Engineer: The target is an HTH domain-containing protein from Enterobacterales.

Target sequence: MASRRKSELEQMVIEVLKRSKEPLSLLKITEKIIEVAPSLLRGATPSNSLYSIIYKREKRREADGDAAVFLRLNKGRLVYYTLADKKK

Starting binder: QELEDEIEDIDDMLKHLQQQKEALVEALRAGNLSGEELKEVKEQLREVAMMIRFWERRRAELAAAAAQQ

Predicted starting complex, target first:
């Protein structure tokens, strides 16, 4: 049941990360998406949709031999996300 | 089938979330966090814990559905 909503959600994550000057936590990304497109994220824990989309899309890209789009960064014990193409 | 593939994806996500949770708990126990780091660790830990509960529930639902096939 792939849907345009899941594709739109991934694209919105990309746009949020493009505009950010720094890597963002999953919670911060969720907050920014809710501000502009709340219908894409529903439920008590909207971060779950983001986590699942990032996981599944990167898994699909890896299986297909495609380059990663997202980079998961560890800063100490904290986890943040940025775009794989960002050099800053 | 597709239900079992989805369960496998959930199991992998839960594995990574549990690892993240354990790292965050260890950071709290070590006690070397700045005020801002401590706040962020608590926020990420709260979020990870809620995500784990969500995916565990979802897994149970899918496992029950798969058993009915």
């Amino acid at each position: 049941m792939a849907s345009r909503r899941k594709s739109e959600l991934e694209q919105m994550v990309i746009e949020v990360l493009k505009r950010s000057k720094e890597p963002l936590s999953l919670l911060k990304i969720t907050e920014k998406i809710i501000e502009v497109a709340p219908s894409l994220l529903r439920g008590a824990t909207p971060s779950n949709s983001l986590y699942s989309i990032i996981y599944k899309r990167e898994k699909r890209r890896e299986a297909d031999g495609d380059a990663a789009v997202f980079l998961r960064l560890n800063k100490g014990r904290l986890v943040y996300y940025t775009l794989a193409d960002k050099k800053k | 089938q597709e239900l079992e593939d989805e369960i496998e994806d959930i199991d992998d996500m839960l594995k990574h979330l549990q690892q993240q949770k354990e790292a965050l708990v260890e950071a709290l126990r070590a006690g070397n966090l700045s005020g801002e780091e401590l706040k962020e660790v608590k926020e990420q830990l709260r979020e990870v814990a809620m995500m784990i509960r969500f995916w565990e529930r979802r897994r149970a639902e899918l496992a029950a559905a798969a058993a009915q096939q």

Analyst: All structures and changes in binding here are computed, not measured.

Engineer: With D12→E and M13→S, is the binder predicted to be stronger or weaker than at the start?

Analyst: Far weaker, with no reliable bound structure. On the binder's first helix, D12 hydrogen-bonds to the target's Y55, and M13 lies against its Y51, S52 and Y55. Serine is probably too small to cover those rings, though the longer glutamate may also matter.

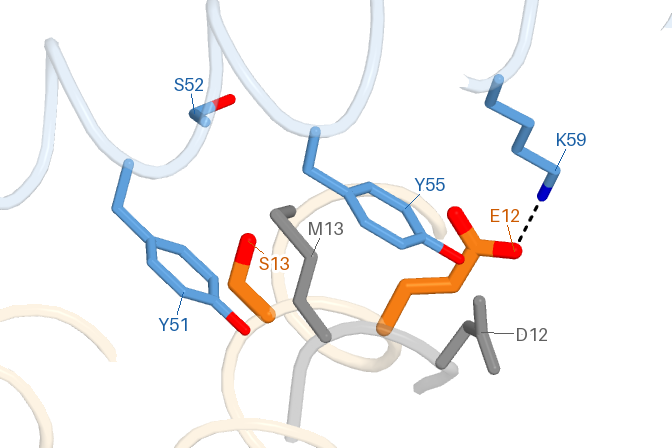
D12→E and M13→S near the target's Y51, S52, Y55 and K59, with old side chains gray, new ones orange and target residues blue. Throughout, dashed lines are the polar contacts of just the one model drawn; the text counts only contacts that most of the models share.

Engineer: Are Q44→R and W55→Q bad news for predicted binding?

Analyst: Yes, very bad, and the complex becomes uncertain. On the second helix, Q44 touches the target's L78 and hydrogen-bonds to its V79 backbone, while W55 meets its N48 and S52. Arginine may not fit that backbone site, and glutamine lacks tryptophan's broad face.

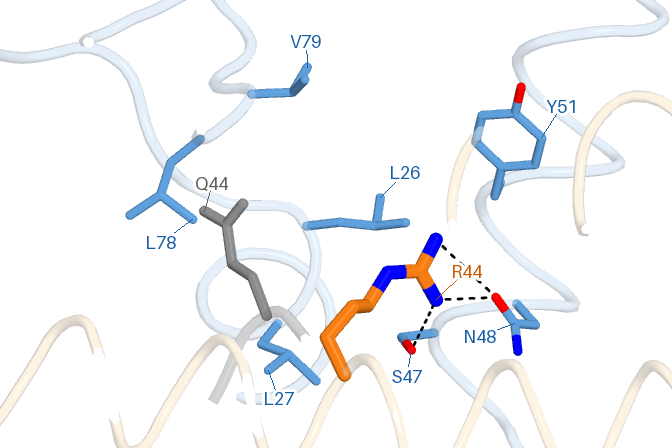
Q44→R near the target's Y51, L78 and V79.

Engineer: If L24→R and Q44→M are made, what is expected of binding?

Analyst: It is far weaker, with no dependable placement. Methionine cannot replace Q44's hydrogen bond. The binder's L24 only grazes the target's R77 and L78, but arginine there could repel R77.

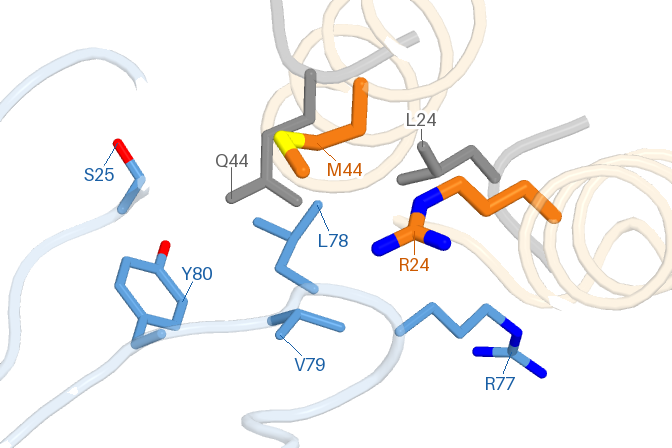
L24→R and Q44→M near the target's R77, L78 and V79.

Engineer: Which describes the prediction for H16→Q with A23→S, stronger or weaker?

Analyst: Far stronger, so this becomes the best design so far. On the first helix, H16 hardly reaches the target's Y51, whereas Q16 hydrogen-bonds to it and rests against both Y51 and R72. S23 has less contact with the target's R77 than alanine does. Elsewhere, the binder's D12 gains a salt bridge to K59, and M13 a backbone hydrogen bond with Y51. The flexible amide looks the likelier cause, but neither substitution appears alone.

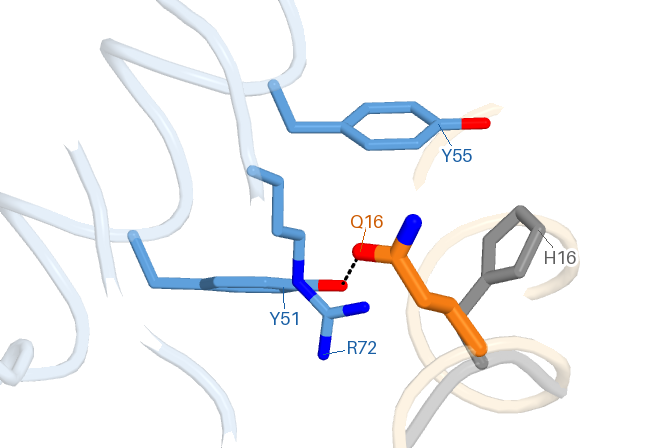
H16→Q near the target's Y51, Y55 and R72.

Engineer: Building on that, are E6→Y and M51→L bad news in the prediction?

Analyst: Yes, by a wide margin. Tyrosine loses E6's salt bridge to the target's K56. On the second helix, leucine still meets the target's N48 and Y51 but, shorter than methionine, misses L26. Hydrogen bonds from the binder's M13 and W55 also disappear.

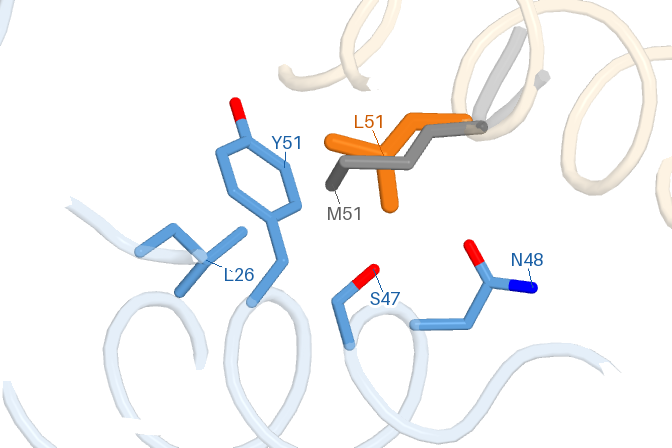
M51→L near the target's L26, N48 and Y51.

Engineer: With M13→F and L17→E, would you expect a stronger or weaker binder?

Analyst: Far weaker, without a trustworthy complex. Both original side chains lean on the target's Y51. A rigid ring may fit poorly there, and glutamate puts charge where leucine offers a greasy surface.

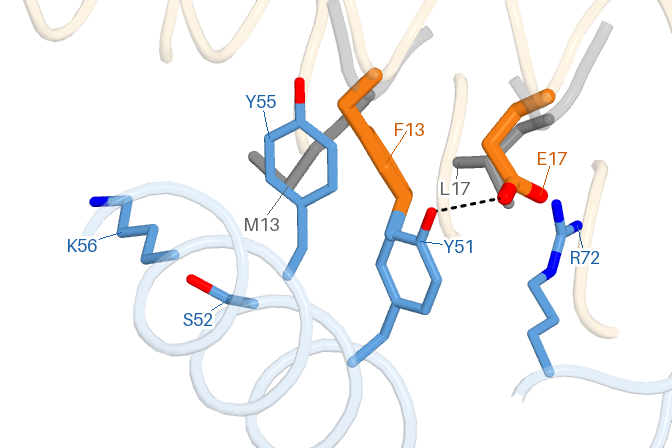
M13→F and L17→E near the target's Y51, S52 and Y55.

Engineer: Is the design with M13→Y and Q44→E modelled as stronger or weaker than the best so far?

Analyst: Far weaker, and its position is unresolved. Tyrosine may crowd the target's Y51 and Y55. Glutamate keeps glutamine's shape but cannot donate a hydrogen bond, which the target's V79 backbone may require.

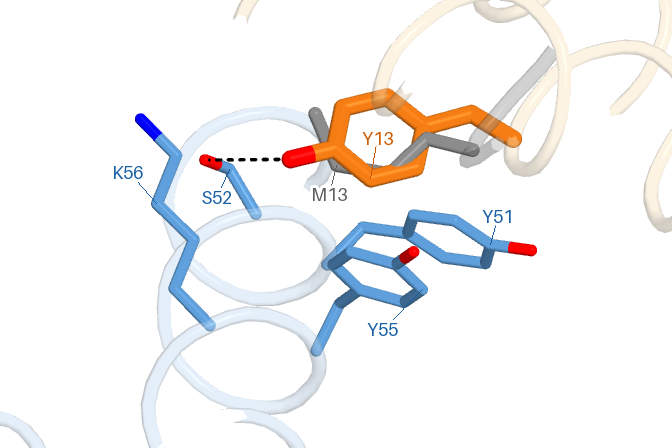
M13→Y near the target's Y51, S52 and Y55.

Engineer: Do D12→M and A27→E hurt predicted binding?

Analyst: Yes, greatly. The binder's E27 gains a salt bridge to the target's R77, but M12 loses the one to K59 and only brushes Y55. I infer that the new charge pair on the loop cannot make up for the lost aspartate.

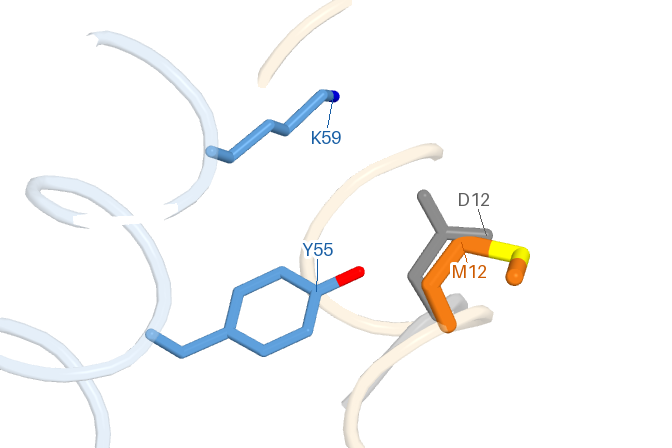
D12→M near the target's Y55 and K59.

Engineer: If M13→A and Q44→A are made, is the predicted result stronger or weaker?

Analyst: Far weaker, with no convincing bound arrangement. Alanine can neither span the target's Y51 and Y55 nor offer a side-chain hydrogen bond to V79, so each helix plausibly loses an anchor.

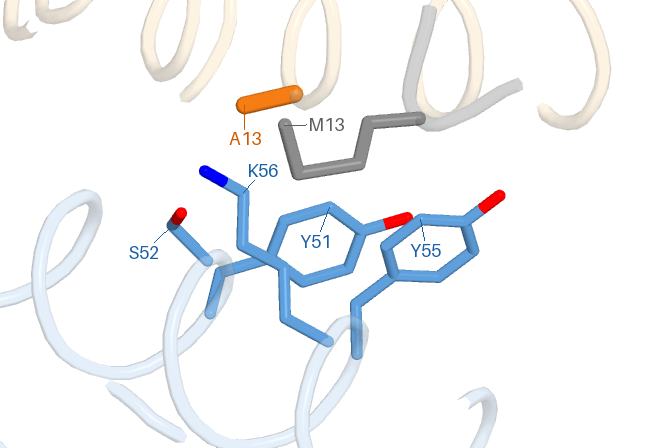
M13→A near the target's Y51, S52 and Y55.

Engineer: Which way does the prediction go for E47→H with E56→K?

Analyst: Stronger, and both carry forward into the new best design so far. On the second helix, H47 keeps glutamate's hydrogen bond to the target's S47 and its contact with L26 and L27, while fitting more closely against S47. The binder's E43 now touches L27 too. A largely neutral ring may suit those leucines better than a charge. Position 56 has no lasting target contact either way, though an indirect effect is possible.

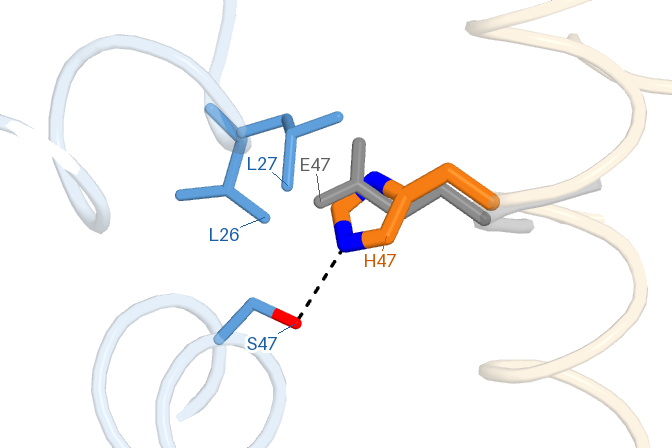
E47→H near the target's L26, L27 and S47.

Engineer: From there, are E26→Q and W55→F bad news for expected binding?

Analyst: Yes, it is weaker. The binder's Q26 hydrogen-bonds to the target's R77, but gives up a complementary charge. Phenylalanine keeps contact with the target's N48 and trades S52 for Y51, yet lacks the ring NH for tryptophan's hydrogen bond to N48. Either could account for the drop.

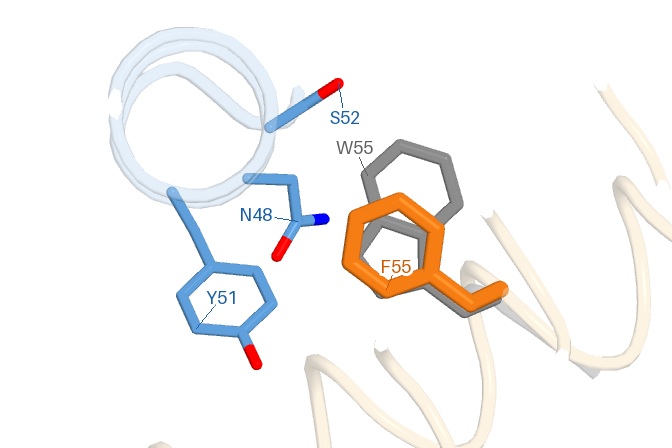
W55→F near the target's N48, Y51 and S52.

Engineer: With E6→R and A27→L, would you expect stronger or weaker binding?

Analyst: Far weaker. Arginine replaces the salt bridge to the target's K56 with a like charge, and the binder's M13 loses its backbone hydrogen bond. Leucine touches the target's R77 just as alanine does, so the charge reversal seems the likelier cause.

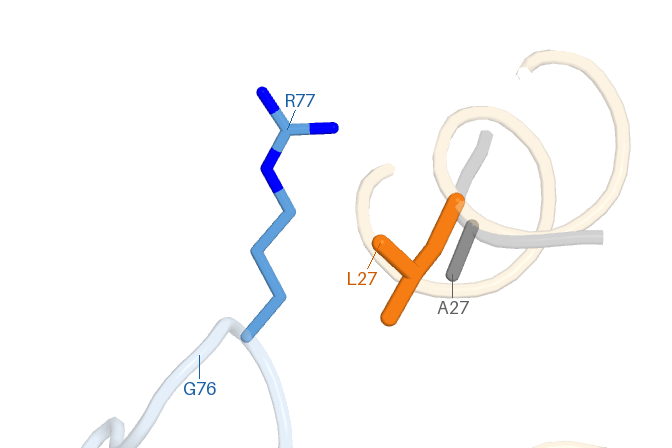
A27→L near the target's G76 and R77.

Engineer: Is the design with L17→I and S23→Q predicted to be stronger or weaker?

Analyst: Far weaker. Isoleucine still touches the target's Y51, and glutamine makes fuller contact with its R77 than serine does. The contacts don't explain this loss.

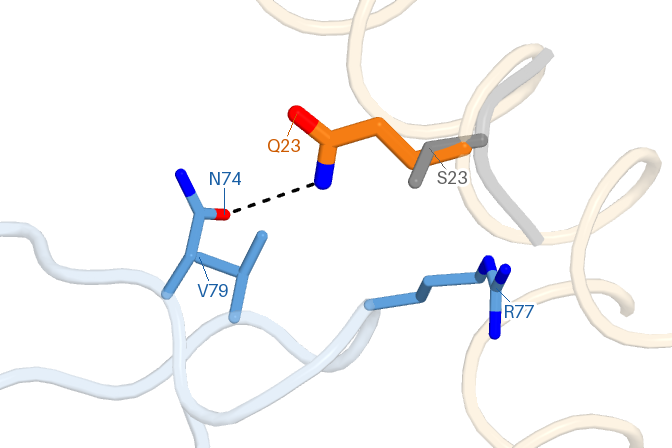
S23→Q near the target's N74, R77 and V79.

Engineer: Do M13→F and H47→F harm modelled binding?

Analyst: Yes, badly. F13 still meets the target's Y51 and Y55, but loses S52 and the backbone hydrogen bond. F47 lies against the target's L26, L27 and L50, with no hydrogen bond to S47. Although new contacts form elsewhere, the binder's Q16 and L17 lose their hold on Y51, suggesting that the rings shift the binder.

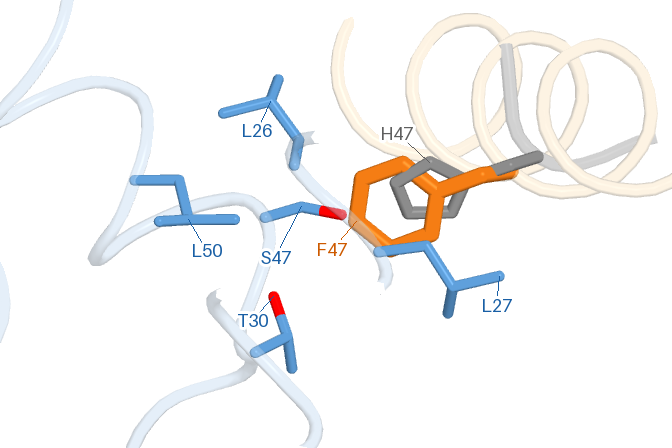
H47→F near the target's L26, L27, S47 and L50.

Engineer: If E6→L and M50→I are made, is the expected binder stronger or weaker?

Analyst: Far weaker. Leucine cannot pair with the target's K56, and the binder's M13 again loses its backbone hydrogen bond. Isoleucine gives up only M50's faint contact with the target's S47 and N48, which points toward the missing acid without proving it.

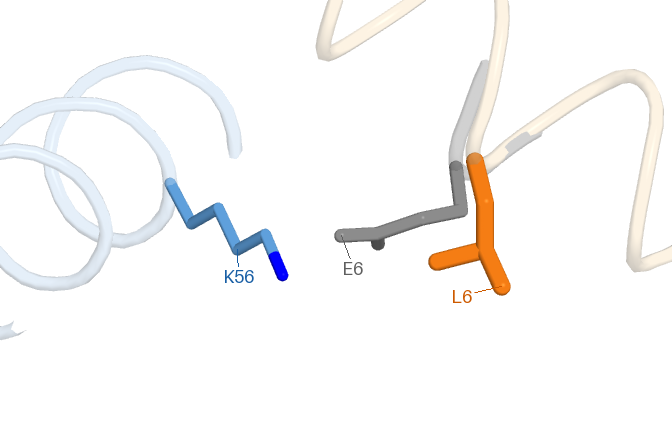
E6→L near the target's K56.

Engineer: And E6→R with M51→F, stronger or weaker in the prediction?

Analyst: Far weaker, with no credible docking. Arginine again faces the target's positive K56, and phenylalanine may be too bulky for methionine's place among its L26, N48 and Y51.

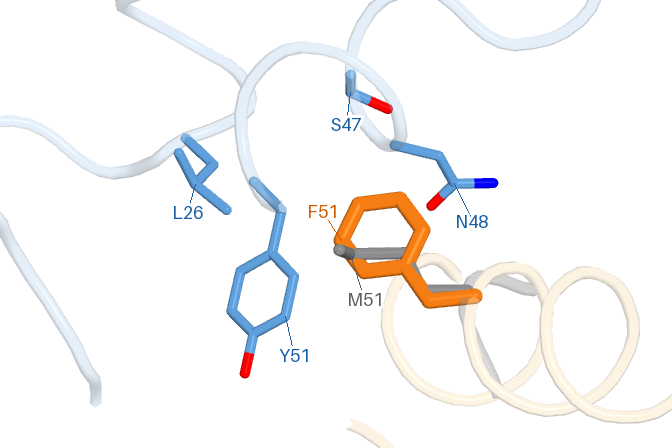
M51→F near the target's L26, N48 and Y51.

Engineer: Which design is best overall?

Analyst: The one carrying H16→Q, A23→S, E47→H and E56→K. It is predicted to bind far better than the start, with a confidently modelled interface.

Final binder: QELEDEIEDIDDMLKQLQQQKESLVEALRAGNLSGEELKEVKEQLRHVAMMIRFWKRRRAELAAAAAQQ

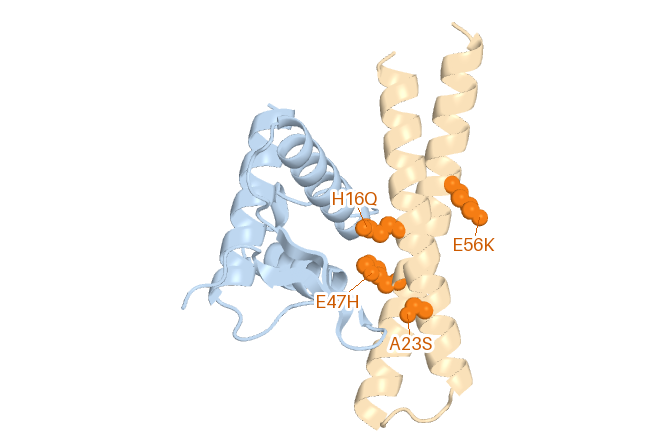
The final complex, with the target pale blue, the binder pale orange and side chains that differ from the start as orange spheres.

Engineer: What does this target want from a binder?

Analyst: Substitutions came in pairs, so individual roles are inferred. On the binder's first helix, the predictions favor acids at 6, 9 and 12, facing the target's K56 and K59. They favor flexible methionine at 13 and leucine at 17 against the target's Y51, with glutamine at 16 hydrogen-bonding to Y51 and R72.

On the second helix, they favor glutamine at 44 for the target's V79 backbone, histidine at 47 for S47 and the neighbouring leucines, methionine at 51 to reach L26, and tryptophan at 55 for N48.

They disfavor removing the acid at 6, putting small or aromatic residues at 13, replacing Q44 or M51, and swapping hydrogen-bonding rings for phenylalanine. Added contact with the target's R77 never comes with a predicted gain.